Side-chain substitutions in a minibinder against a DUF1934 protein

The target is a DUF1934 domain-containing protein from Bacillota.

Target sequence: MKTKIQLIDKISNQVIYEGKALIESDLSKEKLVFQDEERTYVWKVFEKGLIIETISEANVHLTLRQDHSTQGHIRTDFGQIDLQCRTTLYKIDKNYVEVVYELLQGKDSQNFHFILYKMNEEELHEIH

Starting binder sequence: MREENRERAERLARAFRGNLVTFKWTIRFIEQRVAELPGEESEELKELLEEMKEVYEELKRERR

In silico complex, binder last:
């Protein structure tokens, strides 16, 4: 099934993707697949966690579970960079996924805040 | 060779669109690899690394 989505980087307050996504659902998860000219995004949305994958020149895999320390990695032709993930907010609704997390590499860290909206005319409500 | 490395550096930067920090982590990782690899292999990575650093600085200036 395809629907229109919008992915917003809340730290920069920029829409980083808007367009169609393939949505596949089963009893335990919702999988969204979308792509731009540069990369393919795969978001696996579970009740209590999120797996984010991006496939491009560098492949990113993140497991995000609220209030847990989890694993991630960046895989390149030069090797794999291991990451620790700490998720402080994971919130889902029918048409909405929000996640706030920190990626840690060595002594460095970076914060991330994304909101993904599922947008079709029947599901686009006044909340935007 | 330089043009190929520039294109690759730009593709890597675009892979991290919206996150210069993770691009910088990749640069740091490659610096480590340069220090660990035999001379010929490290020379190829040094050239790529130079282009990645140039791309990183250009992107950083564009944000400011």
């Amino acid at each position: 099934m395809k629907t229109k989505i919008q992915l917003i980087d809340k730290i920069s307050n920029q829409v980083i993707y808007e367009g169609k996504a393939l949505i596949e659902s089963d009893l335990s998860k919702e999988k969204l697949v979308f792509q731009d000219e540069e990369r393919t995004y795969v978001w696996k949305v579970f009740e209590k966690g999120l797996i984010i994958e991006t496939i491009s020149e560098a492949n990113v895999h993140l497991t995000l579970r609220q209030d847990h320390s989890t694993q991630g990695h960046i895989r390149t032709d030069f090797g794999q960079i291991d990451l620790q993930c700490r998720t402080t907010l994971y919130k889902i609704d029918k048409n909405y996924v929000e996640v706030v997390y920190e990626l840690l590499q060595g002594k460095d860290s970076q914060n991330f805040h994304f909101i993904l909206y599922k947008m079709n005319e029947e599901e686009l409500h006044e909340i935007h | 060779m330089r043009e190929e490395n520039r294109e690759r550096a730009e593709r890597l930067a675009r892979a991290f669109r919206g996150n210069l920090v993770t691009f910088k982590w990749t640069i740091r990782f490659i610096e480590q690899r340069v220090a660990e690899l035999p001379g010929e292999e490290s020379e190829e990575l040094k050239e790529l690394l130079e282009e990645m650093k140039e791309v990183y600085e250009e992107l950083k200036r564009e944000r400011r």

Every structure and binding outcome described here comes from computational prediction, not from measurement.

The first step is Arg8→Phe in the binder's first helix, where the arginine forms salt bridges with target Glu57 and Asp77 and rests against target Phe78. When this substitution enters the starting design, predicted binding is weakened. The variant cannot be placed reliably on the target, but a plausible cause is that an uncharged ring cannot pair with the two acids. Arg8 stays.

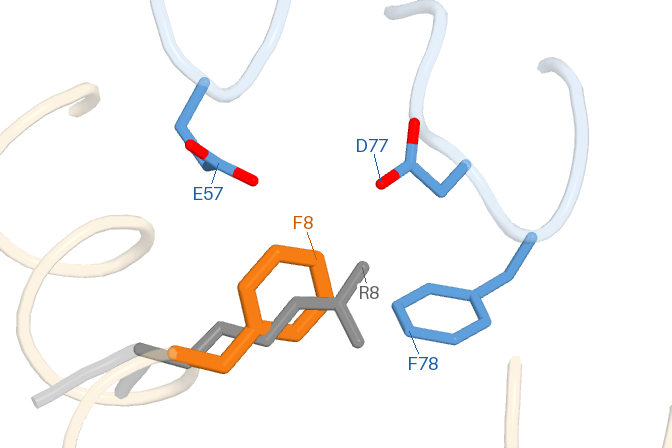
Arg8→Phe beside target Glu57, Asp77 and Phe78, with the old side chain in gray, the new one in orange and target residues in blue. Here and below, any dashes link polar atoms that lie close in one sampled model; the discussion ignores those that don't recur across predictions.

Step two combines Arg11→His and Arg14→His in the first helix with Arg33→Phe in the second. Arg11 pairs with target Glu57, Arg14 pairs with target Glu38 and hydrogen-bonds through its backbone to target Arg39, and Arg33 grazes target Phe78. Modelled together, the substitutions appear to impair binding severely, and they are dropped. No dependable binding geometry emerges. Losing positive charge near the glutamates may matter, but no single substitution can be blamed.

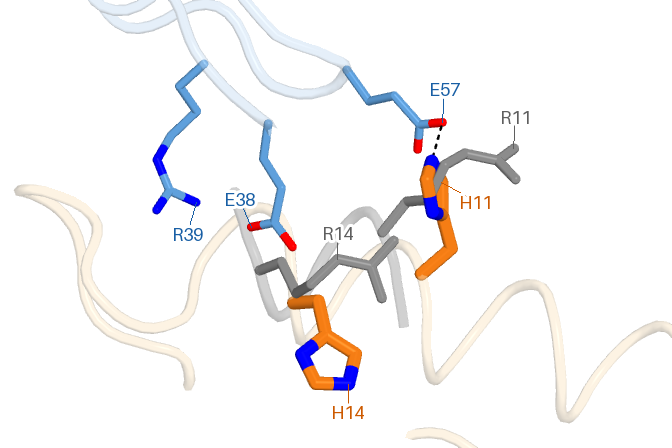
Arg14→His and Arg11→His with target Glu38, Arg39 and Glu57.

Step three, Asn19→Trp, changes a residue in the binder's loop between those helices that lies against target Phe112. Under this variant, the interaction is predicted to be disfavoured, so Asn19 remains. The complex is too uncertain to interpret, although the bulky indole may be hard to accommodate here.

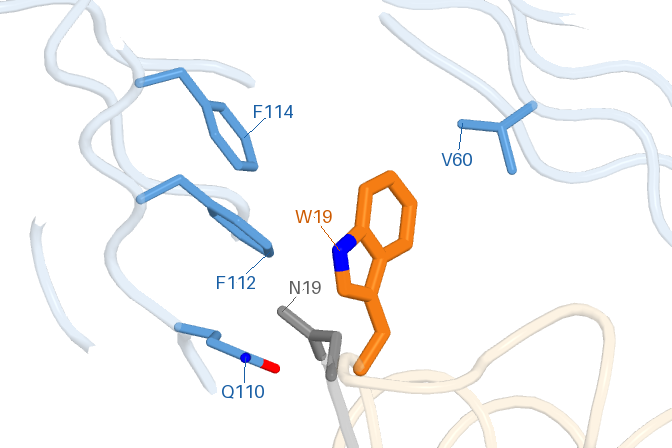
Asn19→Trp with target Val60, Gln110, Phe112 and Phe114.

Step four is Thr26→Ile in the second helix, where threonine only brushes target Thr76 and Ile81. What this substitution does is boost predicted binding, and the variant becomes the current lead. Ile26 itself makes only light contact with target Ala58 and Ile81, while binder Phe16 gains packing against target Val60. A larger, nonpolar side chain probably suits these hydrophobic surroundings, and part of the benefit may be indirect.

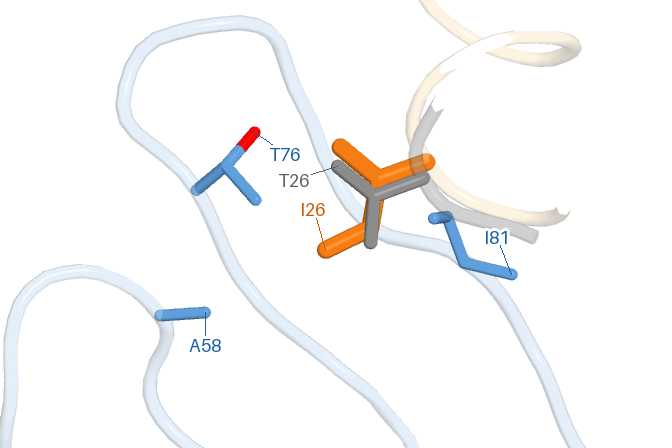
Thr26→Ile with target Ala58, Thr76 and Ile81.

Step five makes Trp25→Leu in the second helix, where tryptophan spreads across target Leu83, Leu103, Gln105, Asp108 and Ser109. By prediction, this leaves the binder holding the target far less tightly, and the current lead stands. Leucine reaches only Gln105, and the hydrogen bond from binder Arg33 to the backbone of target Phe78 disappears. The smaller side chain seems unable to cover the surface that the flat indole spans.

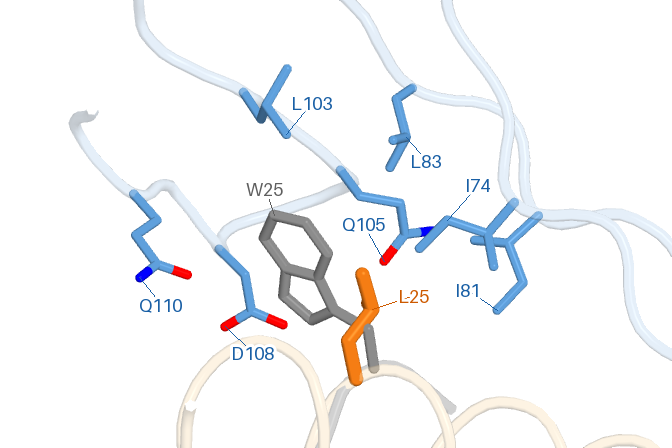
Trp25→Leu with target Leu83, Leu103, Gln105 and Asp108.

Step six is Phe16→His at the end of the first helix, where the phenyl ring sits against target Ala58, Val60 and Ile74. When histidine is introduced into the current lead, modelled binding is weakened, so Phe16 is kept. His16 contacts target Val60 and Phe112 but loses Ala58 and Ile74. A polar ring is probably a poorer partner for this nonpolar patch.

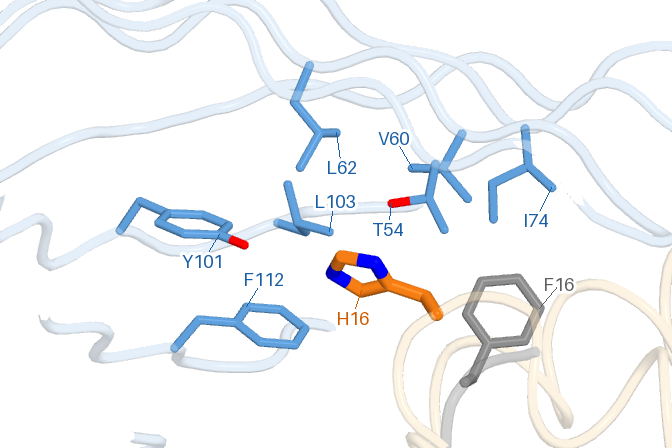
Phe16→His with target Val60, Ile74, Leu103 and Phe112.

Step seven, Phe16→Tyr, adds a hydroxyl to the same ring beside target Ala58, Val60 and Ile74. In the model this appears to impair binding greatly, and it is not retained. The binder's placement becomes uncertain, so no new contacts can be read. Together with histidine, the result suggests that the site tolerates polar atoms poorly, since burying one without a partner costs its hydrogen bonds to water.

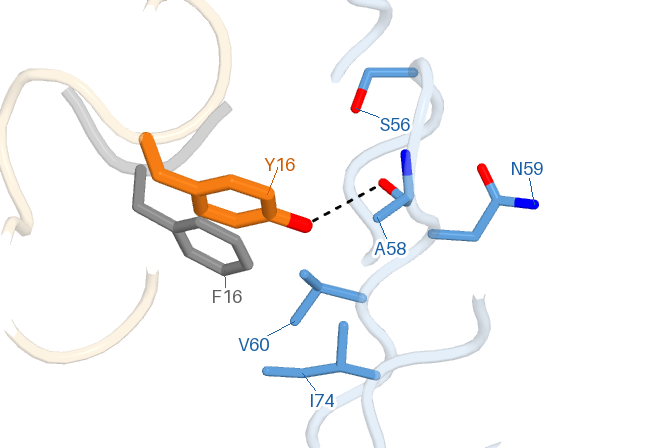
Phe16→Tyr with target Ser56, Ala58, Val60 and Ile74.

Step eight is Arg33→Tyr in the second helix. In the current lead, this arginine hydrogen-bonds to the backbone of target Phe78. With tyrosine, the interaction is expected to be disfavoured, and Arg33 stays. The new ring leans on Phe78 without making the hydrogen bond, and that packing apparently does not repay the loss of the arginine.

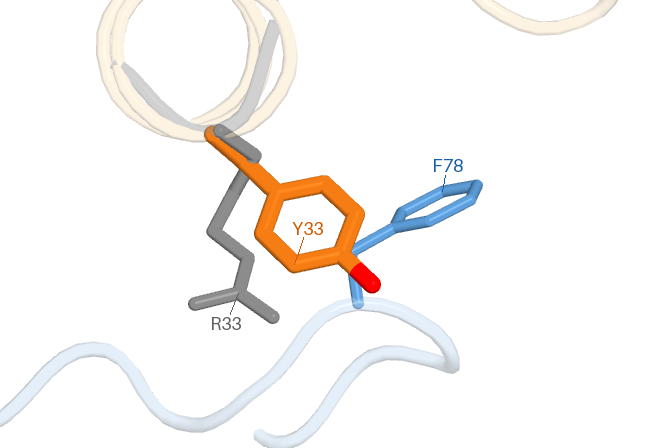
Arg33→Tyr with target Phe78.

Step nine makes Arg14→Gln in the first helix. The arginine lies along target Glu38, forms a salt bridge with it, and hydrogen-bonds through its backbone to target Arg39. The computed effect is a boost in binding, and Gln14 joins Ile26 in the current lead. Glutamine gives up the salt bridge but keeps the backbone bond and adds a side-chain hydrogen bond to Arg39. Binder Phe16 trades target Ala58 for Leu103 and Phe112, and binder Ile26 meets target Ile74. A neutral amide may suit the positive Arg39 better and let the hydrophobic residues settle.

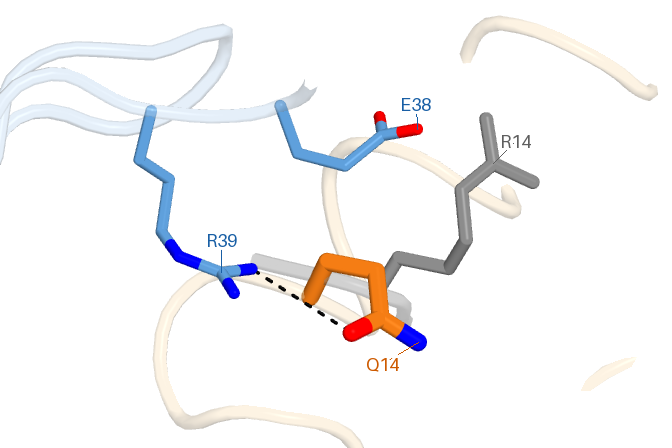
Arg14→Gln with target Glu38 and Arg39.

Step ten is Thr22→Trp in the second helix, where threonine scarcely reaches target Gln110 and Phe112. The substitution is predicted to leave the binder attached much less tightly, and it is discarded. Trp22 packs widely, against target Val60, Ile74, Leu83, Leu103 and Phe112. However, binder Phe16 loses Leu103 and Phe112, and binder Asn19 loses its packing on Gln110. The indole probably competes for space that is already well used.

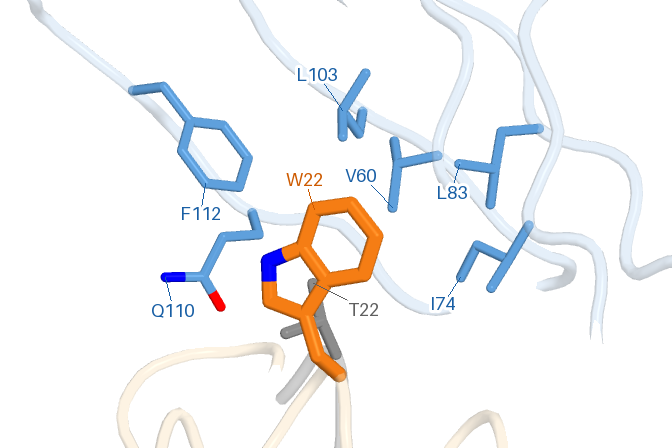
Thr22→Trp with target Val60, Ile74, Leu83, Leu103 and Phe112.

Step eleven applies Trp25→Leu to the design carrying Gln14, in which tryptophan touches target Leu83, Leu103, Leu104, Gln105, Asp108 and Ser109. When leucine is introduced, predicted binding is greatly weakened, and the current lead is unchanged. No trustworthy arrangement of the complex is found. The loss of the broad ring is again the likely cause.

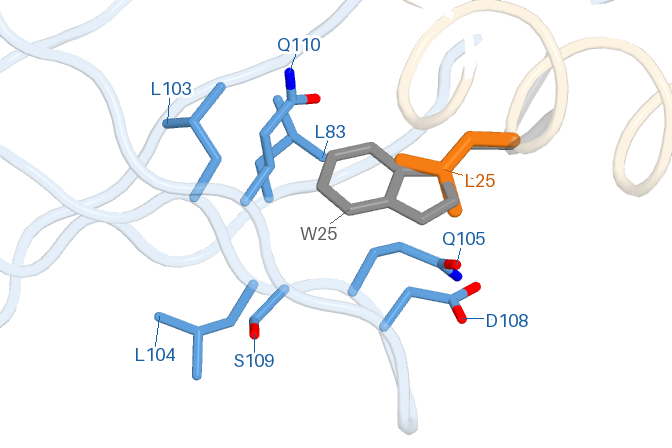
Trp25→Leu with target Leu83, Leu103, Leu104, Gln105, Asp108 and Ser109.

Step twelve combines Leu12→Tyr in the first helix with Phe29→Ile and Ile30→Val in the second. Leu12 contacts target Glu57 and Ala58, Phe29 lies along target Phe78 through Ile81, and Ile30 touches Phe78. Modelled as a set, they appear to enhance binding, and all three pass into the current lead. Tyr12 keeps the leucine's partners and extends to target Thr76 and Phe78. Ile29 exchanges Phe78 for target Ile74, while Val30 nearly withdraws from Phe78.

Elsewhere, binder Asn19 gains a hydrogen bond to target Gln110, binder Lys24 a salt bridge to target Asp108, and binder Trp25 contact with target Ile74. Tyrosine may take over the covering of Phe78 while the smaller side chains let the second helix reseat, but the credit belongs to the set as a whole.

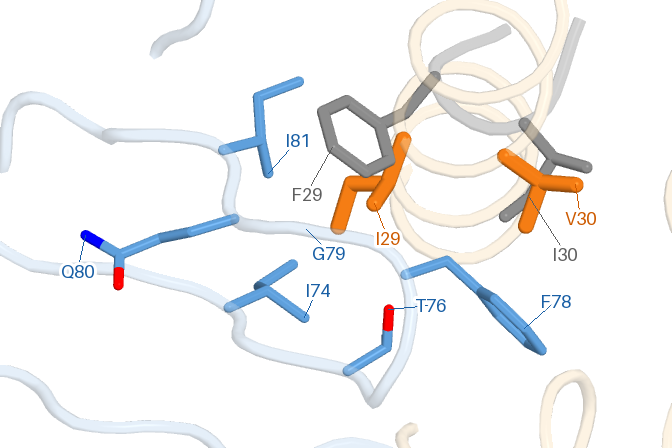
Phe29→Ile and Ile30→Val with target Ile74, Thr76 and Phe78 through Ile81.

Step thirteen is Asn19→Ser in the loop, where asparagine both hydrogen-bonds to target Gln110 and rests against it. Under this variant, the modelled interaction is disfavoured, and Asn19 is retained. Serine preserves the hydrogen bond but not the packing. Since tryptophan also fares worse here, the position seems to prefer a polar side chain of intermediate size.

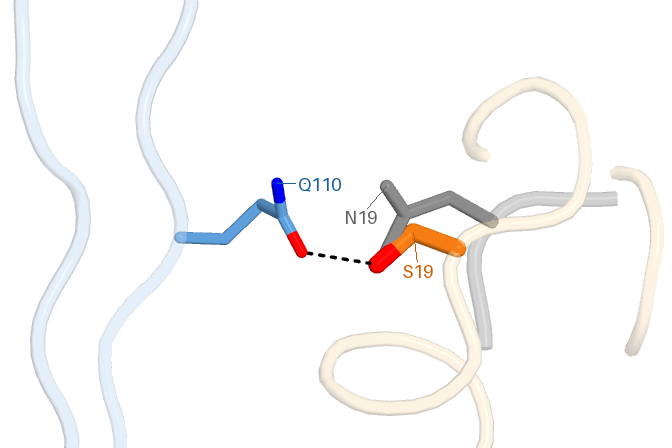
Asn19→Ser with target Gln110.

Step fourteen makes Trp25→Leu in the updated second helix, where tryptophan now touches target Ile74 and Ile81 as well as its partners from step eleven. What the substitution does here is reduce predicted binding, so Trp25 stays. Leucine holds on to target Ile74, Ile81 and Gln105 only. The penalty is milder than before, perhaps because the two isoleucines now lie within reach of a shorter side chain.

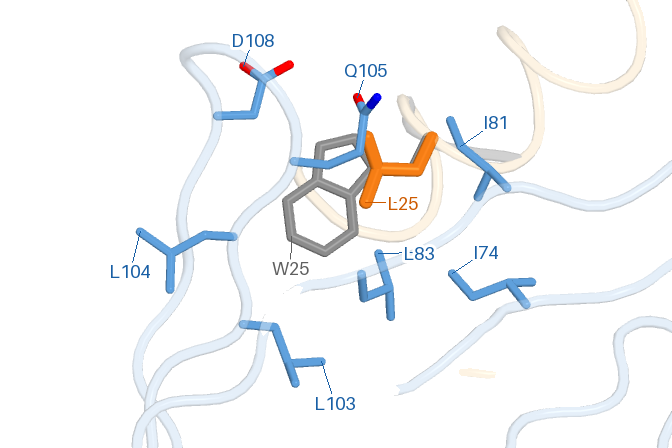
Trp25→Leu with target Ile74, Ile81, Leu83, Leu103 and Gln105.

Step fifteen brings together Phe16→Asp in the first helix with Thr22→Ser and Lys24→Arg in the second. Phe16 lies against target Val60, Ile74 and Phe112, Thr22 skims Phe112, and Lys24 pairs with target Asp108. This combination is expected to bind far less tightly and is rejected. Asp16 has only a glancing contact with target Gln110, Ser22 hydrogen-bonds to Gln110, and Arg24 keeps the salt bridge while bonding to the backbone of target Ser109. Binder Arg17 loses target Asp9 and Ile16. Placing a charge at position 16 is the likeliest problem, given the earlier results there, although it is not tested alone.

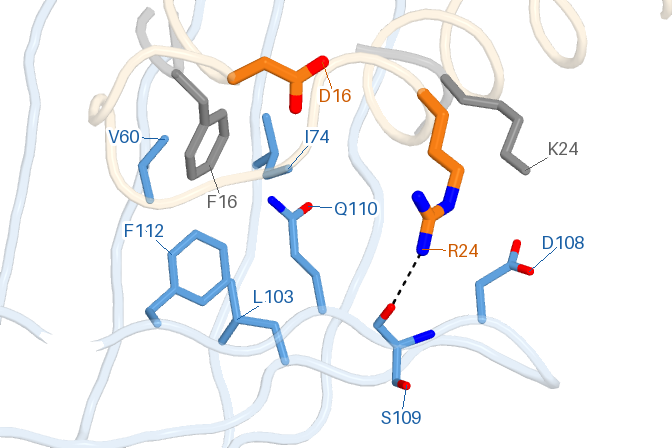
Phe16→Asp and Lys24→Arg with target Val60, Ile74, Asp108, Ser109 and Phe112.

Step sixteen is Leu45→Thr in the third helix, where leucine touches target Phe78. When it is introduced into the current lead, predicted binding is essentially unchanged, and it is not carried forward. Threonine still touches Phe78, and binder Val30 now packs there too, which may offset the smaller side chain.

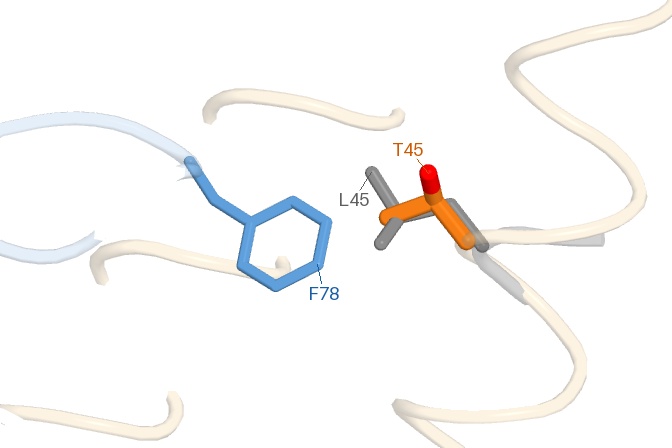
Leu45→Thr with target Phe78.

Step seventeen makes Val21→Leu near the start of the second helix, where valine rests on target Gln110. As modelled, it appears to impair binding, so Val21 remains. Leucine keeps Gln110 and also reaches target Asp108 and Ser109, but the salt bridge between binder Lys24 and Asp108 is lost. The longer side chain may disturb that pairing.

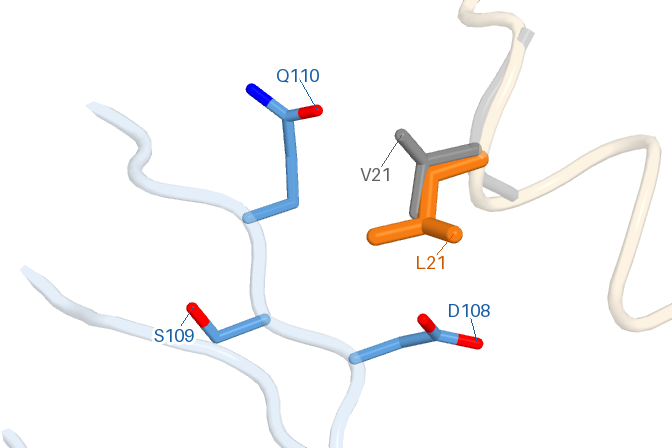
Val21→Leu with target Asp108, Ser109 and Gln110.

Step eighteen, Val21→Ala, shortens the same side chain beside target Gln110. With alanine, the interaction is predicted to be disfavoured, and the current lead stands. Ala21 still contacts Gln110, yet binder Asn19 loses its hydrogen bond to that residue, binder Lys24 its salt bridge to target Asp108, and binder Trp25 its contact with target Leu104. Both a larger and a smaller residue break the salt bridge, which suggests that valine sets the spacing for its neighbours.

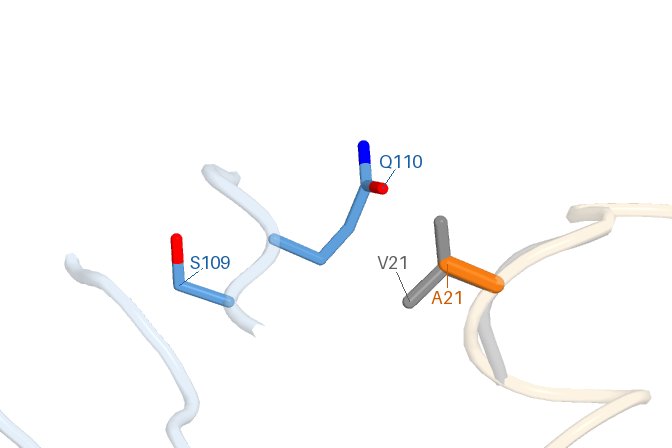
Val21→Ala with target Ser109 and Gln110.

Step nineteen is Trp25→Thr in the second helix, where the indole covers target Ile74, Ile81, Leu83, Leu103 through Gln105, Asp108 and Ser109. What this does is sharply reduce computed binding, and it is not kept. Threonine retains Ile74, Ile81, Leu83 and Gln105 but misses the rest, and binder Phe16 loses Ile74. As with leucine, a small side chain seems unable to span this site.

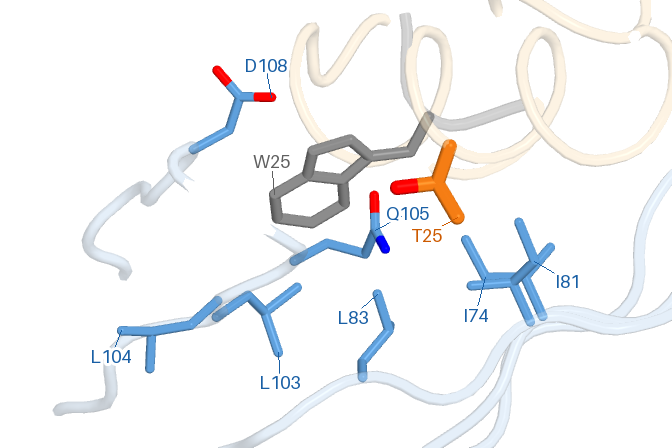
Trp25→Thr with target Ile74, Ile81, Leu83, Leu103, Leu104, Gln105 and Asp108.

The best design overall is the one from step twelve, carrying Leu12→Tyr, Arg14→Gln, Thr26→Ile, Phe29→Ile and Ile30→Val. It is predicted to bind far better than the starting design, and its interface is modelled with confidence.

Final binder sequence: MREENRERAERYAQAFRGNLVTFKWIIRIVEQRVAELPGEESEELKELLEEMKEVYEELKRERR

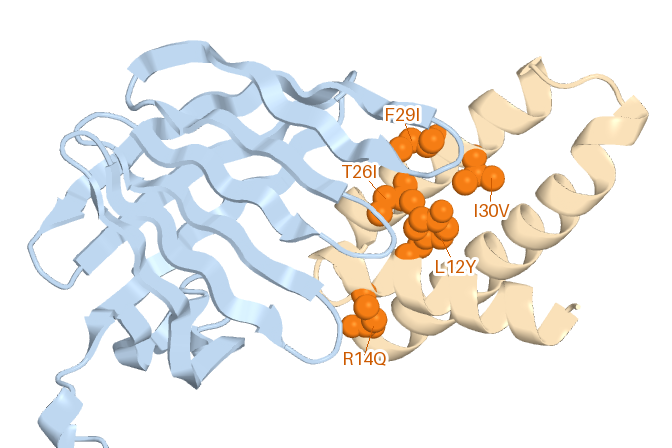
The whole final complex, with the target in pale blue, the binder in pale orange and side chains that differ from the start as orange spheres.

The predictions favour a binder that covers the hydrophobic face of the target's strands with two aromatic residues. Binder Trp25 reaches from target Ile74, Ile81 and Leu83 across to Leu103 and its neighbours, and binder Phe16 lies on target Val60, Ile74 and Phe112. Isoleucine is preferred to threonine at binder position 26. Binder Tyr12, Ile29 and Val30 are favoured as a group around the target loop bearing Phe78, whereas binder position 45 accepts leucine or threonine about equally.

Around this core, the favoured design matches the target's polar groups. Binder Arg8 pairs with target Glu57 and Asp77, binder Arg11 with Glu57, and binder Lys24 and Arg28 with target Asp108. Neutral glutamine is preferred at binder position 14, near target Arg39, and arginine is preferred to tyrosine at position 33. Beside target Gln110, the models favour the moderate sizes of binder Asn19 and Val21.

The predictions argue against shrinking binder Trp25, putting polar groups at position 16, replacing Arg8 with a nonpolar ring, resizing positions 19 and 21, or placing a bulky ring at position 22. On this target, added contacts can leave predicted binding weaker when they displace those that neighbouring side chains already make.